The target was a YwqK family antitoxin from a toxin-antitoxin system of unclassified Bacteroidota. Its binding site lay mostly on strands, with some loop residues, and mixed aromatic and aliphatic side chains with charged ones.

Target sequence: MKTISQLFPVALMTLFFIGCGPELKKNYWENGNTRSILEYKGEMLNGTATWYFENGNKEQEVTYLNNELNGPMIRWYSNGMVETTTIYVLGNLEGKALTYNEKGRLISEENYLRDTLNGSFAIWYDDGTYKIKGQYDMGLFNGQWTYYDVLGSIIGVGNYVKGTGMQKAWWPNGKLKREIPYVNNLKEGVERWFDENGDLENTVYYRDGTRIENPE

The binder was a nanobody (VHH) of 126 residues.

Starting sequence: EVQLVESGGGVVQPGGSLRLSCAASGFSVGFYIMHWVRQAPGKGPEWVSSINEGGGTTLYADSVKGRFTISRDNSKNTLYLQMNSLRPEDTALYYCARTNFPREVGIDLALLIEYSSQGTLVTVSS

The two are predicted to dock like this:
């Protein structure tokens, strides 16, 4: 025999059956095409909520549990190709958030833990080569960040320990282009820019991510 | 295809005003966090302002707070930046951008500029 705790799922299912079936709220574009279909249980969003482009293709679909995002979220391009996919768990982004171009090639990957960037991070050019590769530690830059040009050459590097470190970038001729210090994910100290001859061209001062005058 | 087209730039005297527009196509601006970013000659990109999906939250860089206002008209699918009390240091190429996910923390703003085709130039000089 099942205990009261094992009857809770059954009792919950019984309450859903007693109260109502899902209600759909539809809205329309000025041309009469469906703009959205929102699934409700009572006065709360519960189930699928779908938006459409004027051409009738899906634009966005999310999943609600009692007004809270919980489940898959998908966005599409107007041509019907998937643009983004992610998962919500009780209102929080969790795991991989992926973005594709209009031809279906992956162009970004972000990883989340309870709404916070955590783990690998990557951006690609449309041809599938890396543009940026790095990682986060609970929202903070961490480890090596690498920036690439369209030919796969490294044009910048950031090295961080939990948001503290230095980003450097180079001209195609290999000379230093810029160097930017960070503390706690914020620009801090002296940002330097160099011309293609290696001469200092500009200096910008920061404190807590805010540009300041030369502190002397 | 996803496109953002900026307009409304120009030459203005110090203390003057301009209103920038960003017309979006291929997506609904109301579903995304939208941004204004600027790049002055010889400097890296600088975040200016953001508006959330619902439009209830706006954020501004300290350098523009109190002078600039971000807004959005979802029926026209257009983002705006009202710029008042303009200063010579506001001279820059201005871009609008969107982010697919909340990544305001720790994201290099150079990524945001790639969703802009050209930007619009604002020059503040006498």
């Amino acid at each position: 025999m099942k205990t009261i705790s094992q009857l809770f799922p059954v009792a919950l299912m019984t309450l859903f059956f007693i109260g109502c079936g899902p209600e759909l709220k539809k809205n329309y574009w000025e041309n009469g095409n469906t703009r959205s279909i929102l699934e409700y249980k009572g006065e709360m969003l519960n189930g699928t909520a779908t938006w459409y482009f004027e051409n009738g293709n899906k634009e966005q679909e999310v999943t609600y549990l009692n007004n809270e995002l919980n489940g898959p979220m998908i966005r599409w391009y107007s041509n019907g190709m998937v643009e983004t996919t992610t998962i919500y768990v009780l209102g929080n982004l969790e795991g991989k958030a992926l973005t594709y171009n209009e031809k279906g090639r992956l162009i970004s990957e972000e990883n989340y833990l309870r709404d916070t960037l955590n783990g690998s991070f990557a951006i690609w050019y449309d041809d599938g080569t890396y543009k940026i590769k790095g990682q986060y530690d609970m929202g903070l830059f961490n480890g090596q960040w690498t920036y690439y040009d369209v030919l796969g050459s490294i044009i910048g590097v950031g090295n961080y320990v939990k948001g503290t470190g230095m980003q450097k970038a180079w001209w195609p001729n290999g000379k230093l282009k810029r160097e930017i210090p960070y503390v706690n994910n914020l620009k801090e100290g002296v940002e330097r820019w160099f011309d293609e001859n290696g001469d200092l061209e500009n200096t910008v001062y920061y404190r807590d991510g805010t540009r300041i005058e030369n502190p002397e | 295809e996803v496109q953002l087209v900026e307009s409304g730039g120009g030459v203005v005297q110090p203390g003057g005003s301009l209103r920038l527009s960003c017309a979006a196509s291929g997506f609904s601006v109301g579903f995304y966090i939208m941004h204004w970013v600027r790049q002055a000659p010889g400097k890296g990109p600088e975040w200016v302002s953001s508006i959330n999906e619902g439009g209830g939250t706006t954020l501004y860089a300290d350098s523009v707070k109190g002078r600039f206002t971000i807004s959005r008209d979802n029926s026209k699918n257009t983002l705006y930046l009202q710029m008042n009390s303009l200063r010579p240091e506001d001279t820059a190429l201005y871009y609008c951008a969107r982010t697919n996910f909340p990544r305001e923390v720790g994201i290099d703003l150079a990524l945001l500029i790639e969703y802009s085709s050209q930007g619009t130039l604002v020059t503040v000089s006498s």

All structures and binding outcomes here were computed predictions, not measurements. Residues are numbered sequentially along each chain, not by an antibody scheme. Each trial made one or two swaps in the template, meaning the best nanobody design up to that point.

## Trial 1: Asn100 and Gly106

Swapping Asn100 to Gln and Gly106 to Leu probably impaired binding, according to the prediction. Asn100 had packed against target Thr84 and hydrogen-bonded to target Thr99, with a backbone hydrogen bond to target Arg75. Gly106 had only grazed target Phe141.

The variant could not be placed reliably on the target, so its contacts were unknown. Both swaps added bulk, and either may have crowded the interface. Neither was kept.

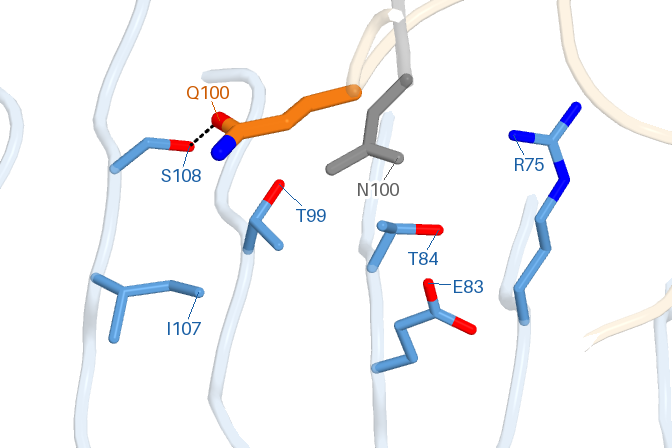
Asn100 to Gln near target Arg75, Thr84 and Thr99, with the old side chain gray, the new one orange and target residues blue. These views use one predicted model apiece and draw its polar contacts as dashes; some don't hold up in repeat predictions, and the text doesn't count them.

## Trial 2: Arg98

Versus the template, Arg98 to Gly was predicted to bind far worse. Arg98 had formed a salt bridge with target Glu83. No dependable complex emerged, but glycine has no side chain to pair with a carboxylate and also makes the backbone more flexible. Either effect could explain the drop, and Arg98 stayed.

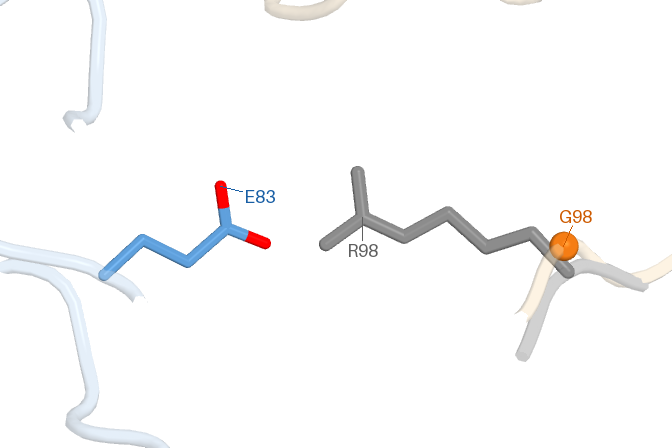
Arg98 to Gly, overlaid on the template's pose beside target Glu83.

## Trial 3: Tyr32

Tyr32 to Gln seemed to hurt predicted binding severely. The tyrosine had rested against target Arg75 and hydrogen-bonded to target Glu83. Glutamine can also form hydrogen bonds, but it lacks a broad ring to lay against arginine and has a shorter reach. With the variant's position uncertain, that explanation remained an inference. The template kept Tyr32.

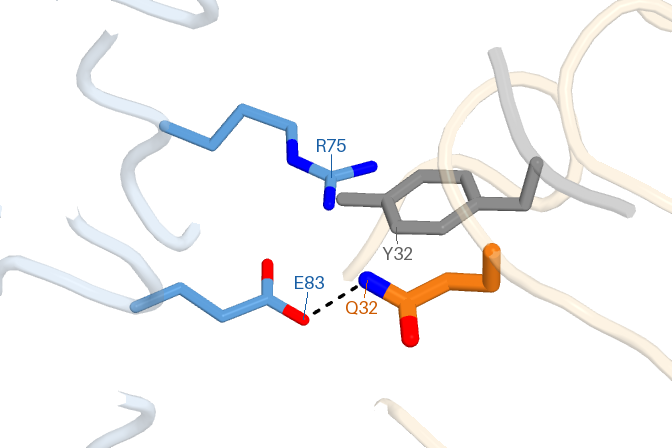
Tyr32 to Gln, with target Arg75 and Glu83.

## Trial 4: Leu111

Leu111 to Glu likely disfavored complex formation, and by a large computed margin. Leu111 had packed against target Ile132, a pairing of nonpolar side chains. The variant gave no trustworthy contacts, but burying a carboxylate there would presumably strip away its water with little compensation. The swap was dropped.

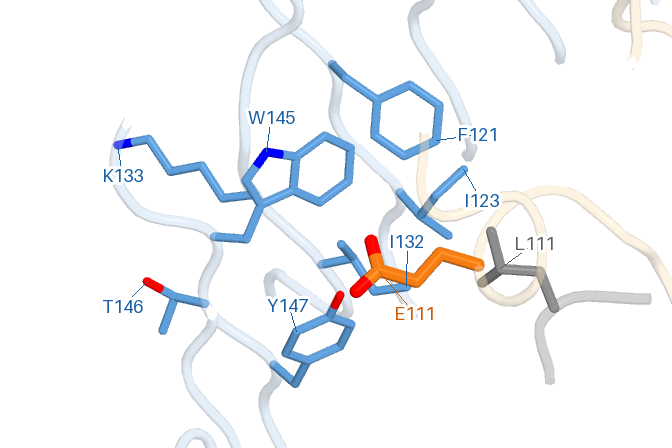
Leu111 to Glu, overlaid on the template's pose near target Ile123, Ile132, Trp145 and Tyr147.

## Trial 5: Phe27 and Leu111

Phe27 to His with Leu111 to Thr probably impaired binding greatly, as modelled. Phe27 had only brushed target Phe53 and Glu59, whereas Leu111 had sat against target Ile132.

No clear binding arrangement was found. Threonine is shorter and more polar than leucine, so this result and the glutamate result both fitted a need for nonpolar bulk at binder position 111. His27 could also have contributed, and both swaps were discarded.

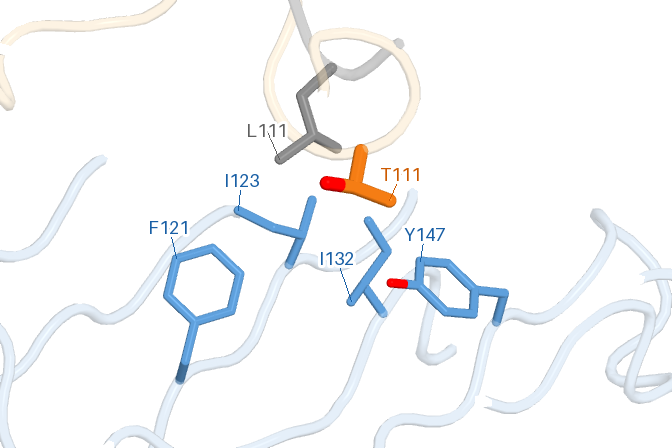
Leu111 to Thr, overlaid on the template's pose among target Phe121, Ile123, Ile132 and Tyr147.

## Trial 6: Phe101

Compared with the template, Phe101 to Ser was predicted to bind worse. The ring had lain across target Thr84, Thr86, Ala97 and Glu110. Where the serine sat was unresolved, but so small a side chain probably could not cover as much surface as a ring. The template was unchanged.

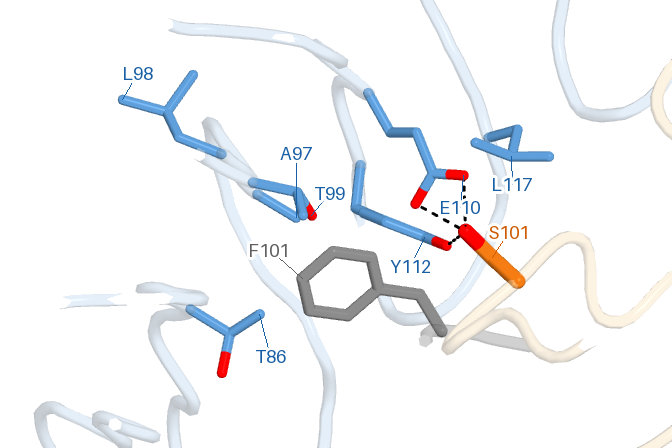
Phe101 to Ser, near target Thr86, Ala97, Glu110 and Tyr112.

## Trial 7: Gly26 and Gly106

Gly26 to Leu with Gly106 to Met appeared to hurt modelled binding badly. Gly26 had made glancing contact with target Phe53, and Gly106 with target Phe141. The variant had no reliable placement.

Glycine can matter despite scant contact, because it fits tight spaces and allows unusual backbone angles. Both trials that enlarged binder position 106 fared worse, although neither isolated it. Both glycines stayed.

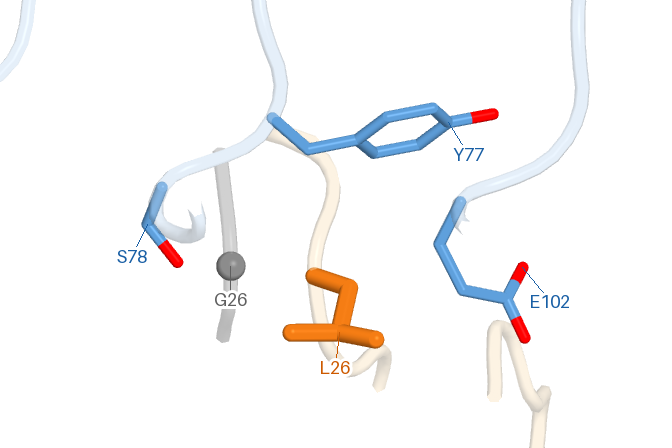
Gly26 to Leu, with target Tyr77, Ser78 and Glu102.

## Trial 8: Phe101 and Ala110

In the prediction, Phe101 to His with Ala110 to Pro likely disfavored complex formation strongly. Phe101 had covered the patch around target Thr84 and Ala97, while binder Ala110 had no consistent target partner.

The new contacts could not be established. Histidine might have changed the packing, or proline, which restricts the backbone and lacks an amide hydrogen, might have distorted the binder's loop. This trial could not separate the two, and the pair was set aside.

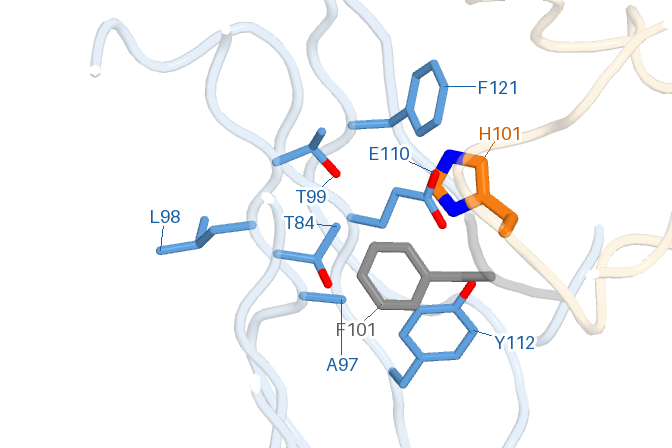
Phe101 to His, overlaid on the template's pose near target Thr84, Ala97, Glu110 and Tyr112.

## Trial 9: Phe31 and Phe101

Phe31 to Tyr with Phe101 to Tyr probably impaired binding, with a large predicted loss. Phe31 had nestled against target Trp51, Glu59 and Gln60, and Phe101 against target Thr84, Thr86, Ala97 and Glu110.

Each swap added only a hydroxyl, yet no convincing complex resulted. One of the sites may have lacked room or a hydrogen-bond partner for that group. Neither tyrosine was carried forward.

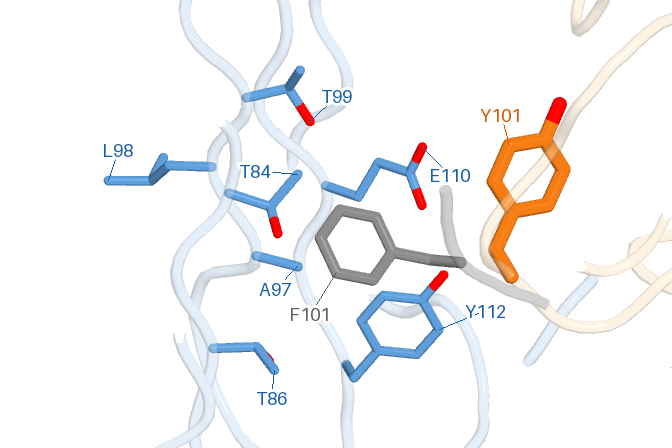
Phe101 to Tyr, overlaid on the template's pose near target Thr84, Thr86, Ala97 and Glu110.

## Trial 10: Phe31

Versus the template, Phe31 to Gln was computed to bind far worse. Besides packing against target Trp51 and its neighbors, Phe31 had made a backbone hydrogen bond with target Arg75. The variant's contacts were uncertain, but flexible, polar glutamine was plausibly a poor substitute for a nonpolar ring beside tryptophan. Phe31 remained.

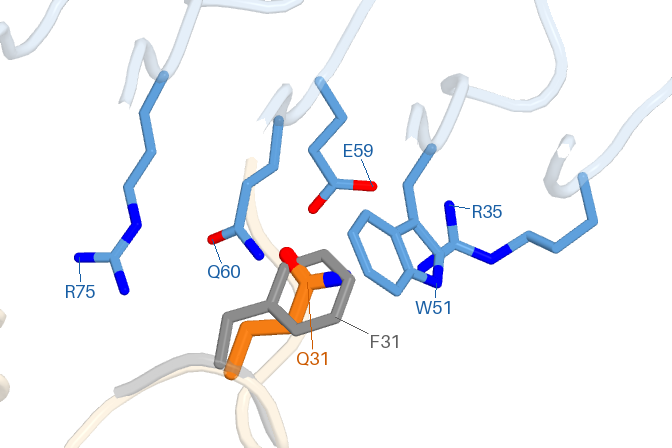
Phe31 to Gln, overlaid on the template's pose among target Trp51, Glu59, Gln60 and Arg75.

## Trial 11: Phe27 and Val105

Phe27 to Asn with Val105 to Met seemed to hurt predicted binding greatly. Phe27 had lightly touched target Phe53 and Glu59, and Val105 had just reached target Tyr136.

These faint contacts did not explain the loss, and the variant could not be positioned with confidence. Phe27 may have supported its own loop, which would also fit trial 5, but it was never changed alone. Both swaps were dropped.

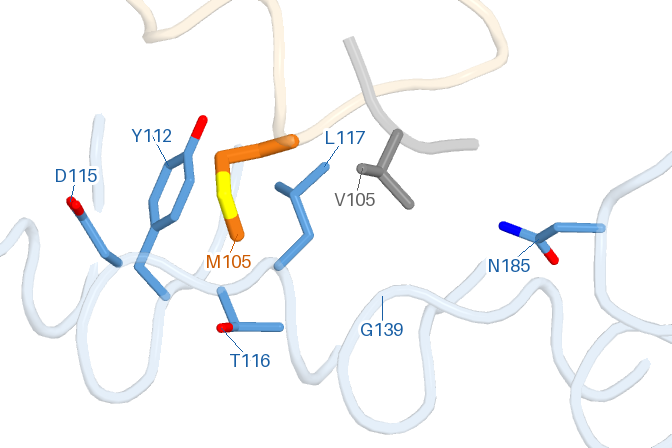
Val105 to Met, near target Tyr112, Asp115, Leu117 and Asn185.

## Trial 12: Ser28

Ser28 to Thr likely favored complex formation, as modelled. Serine had hydrogen-bonded to target Glu59 through both side chain and backbone. Threonine preserved those bonds and added one to target Arg35. It retains the hydroxyl, and its extra methyl may have helped orient that group. Thr28 entered the template.

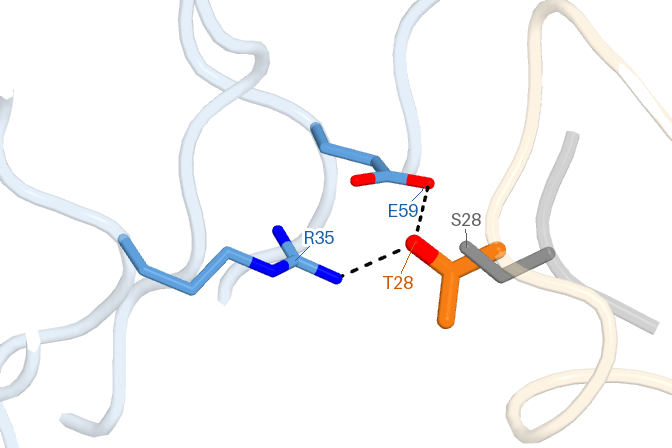
Ser28 to Thr, with target Arg35 and Glu59.

## Trial 13: Phe101 and Glu104

Phe101 to His with Glu104 to Val probably improved binding, according to the prediction. Phe101 had packed against target Thr84, Thr86 and Ala97, whereas the polar ring of His101 lay against target Glu110 and hydrogen-bonded to it. Glu104 had lacked a stable partner, but Val104 found nonpolar contact with target Leu117 and Phe121.

The nanobody also shifted. Its Arg103 traded a salt bridge with target Glu110 for one with target Asp115, and gained packing against target Leu93 and Tyr112. Neither swap could take sole credit, but the contrast with trial 8 suggested that histidine's fate depended on the accompanying changes. Both swaps joined the template.

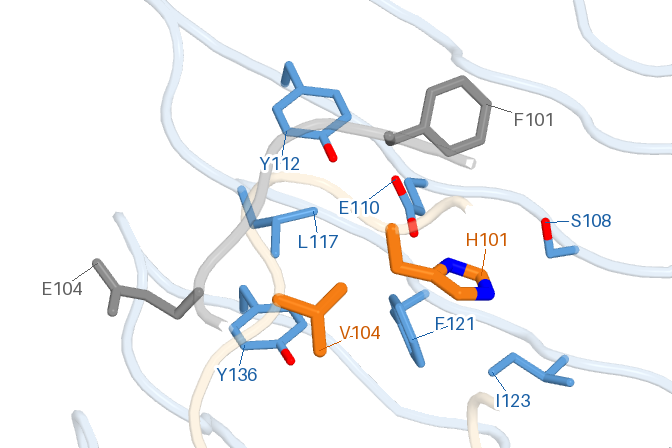
Phe101 to His and Glu104 to Val, with target Glu110, Tyr112, Leu117 and Phe121.

## Trial 14: Asn52 and Gly55

Against the template, Asn52 to Lys with Gly55 to Asp was predicted to bind better. Neither position engaged the target consistently before or after, so contacts did not explain the gain. The opposite charges might have steadied their own loop, though that was conjecture. Both were kept.

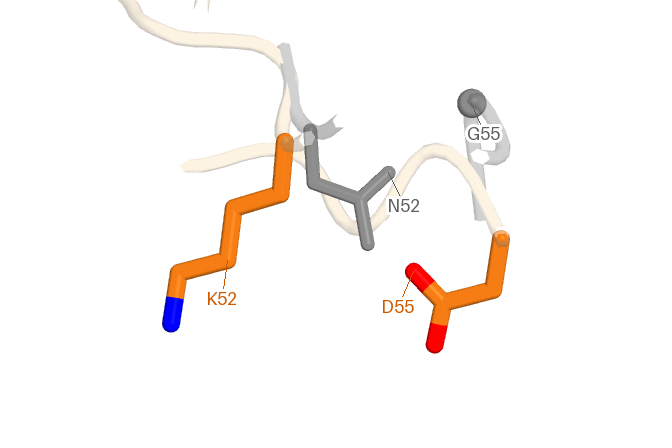
Asn52 to Lys and Gly55 to Asp, with no target residue close enough to be drawn.

## The final design

The best design came from trial 14 and carried Ser28 to Thr, Asn52 to Lys, Gly55 to Asp, Phe101 to His and Glu104 to Val. It was predicted to bind far better than the start, and its interface was modelled with confidence.

Final sequence: EVQLVESGGGVVQPGGSLRLSCAASGFTVGFYIMHWVRQAPGKGPEWVSSIKEGDGTTLYADSVKGRFTISRDNSKNTLYLQMNSLRPEDTALYYCARTNHPRVVGIDLALLIEYSSQGTLVTVSS

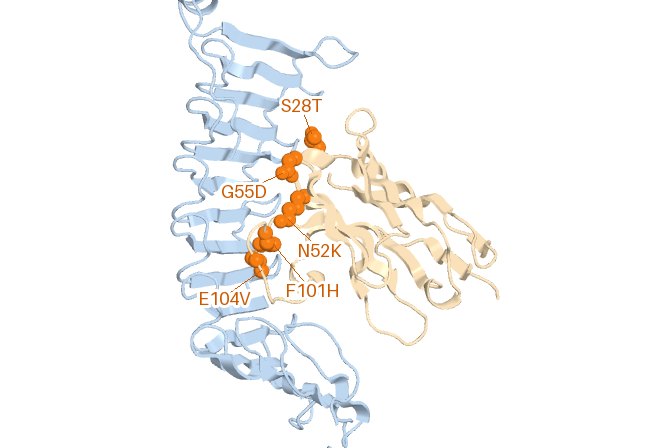
The final complex, with the target pale blue, the binder pale orange and side chains that differ from the start as orange spheres.

At one end of the site, the predictions favored binder Thr28 hydrogen-bonding to target Glu59, and the nonpolar ring of binder Phe31 against target Trp51. Around target Arg75 and Glu83, they favored the binder's aromatic Tyr32 and positive Arg98. Single swaps supported each of these preferences, as well as hydrophobic Leu111, which finished against target Ile132 and Tyr147.

Less direct evidence favored a compact amide at binder position 100, and a polar ring at 101 facing target Glu110, combined with a small hydrophobe at 104 against target Leu117 and Phe121. Binder Arg103 paired with target Asp115, and binder Ile107 packed against target Phe121, Phe141 and Trp145, though neither was varied.

The predictions disfavored removing the binder's rings at 31, 32 or 101, losing the charge at 98, or putting an acid at 111. Paired swaps also suggested avoiding bulk at Gly26 and Gly106, replacement of Phe27, proline at 110, and tyrosines at both 31 and 101.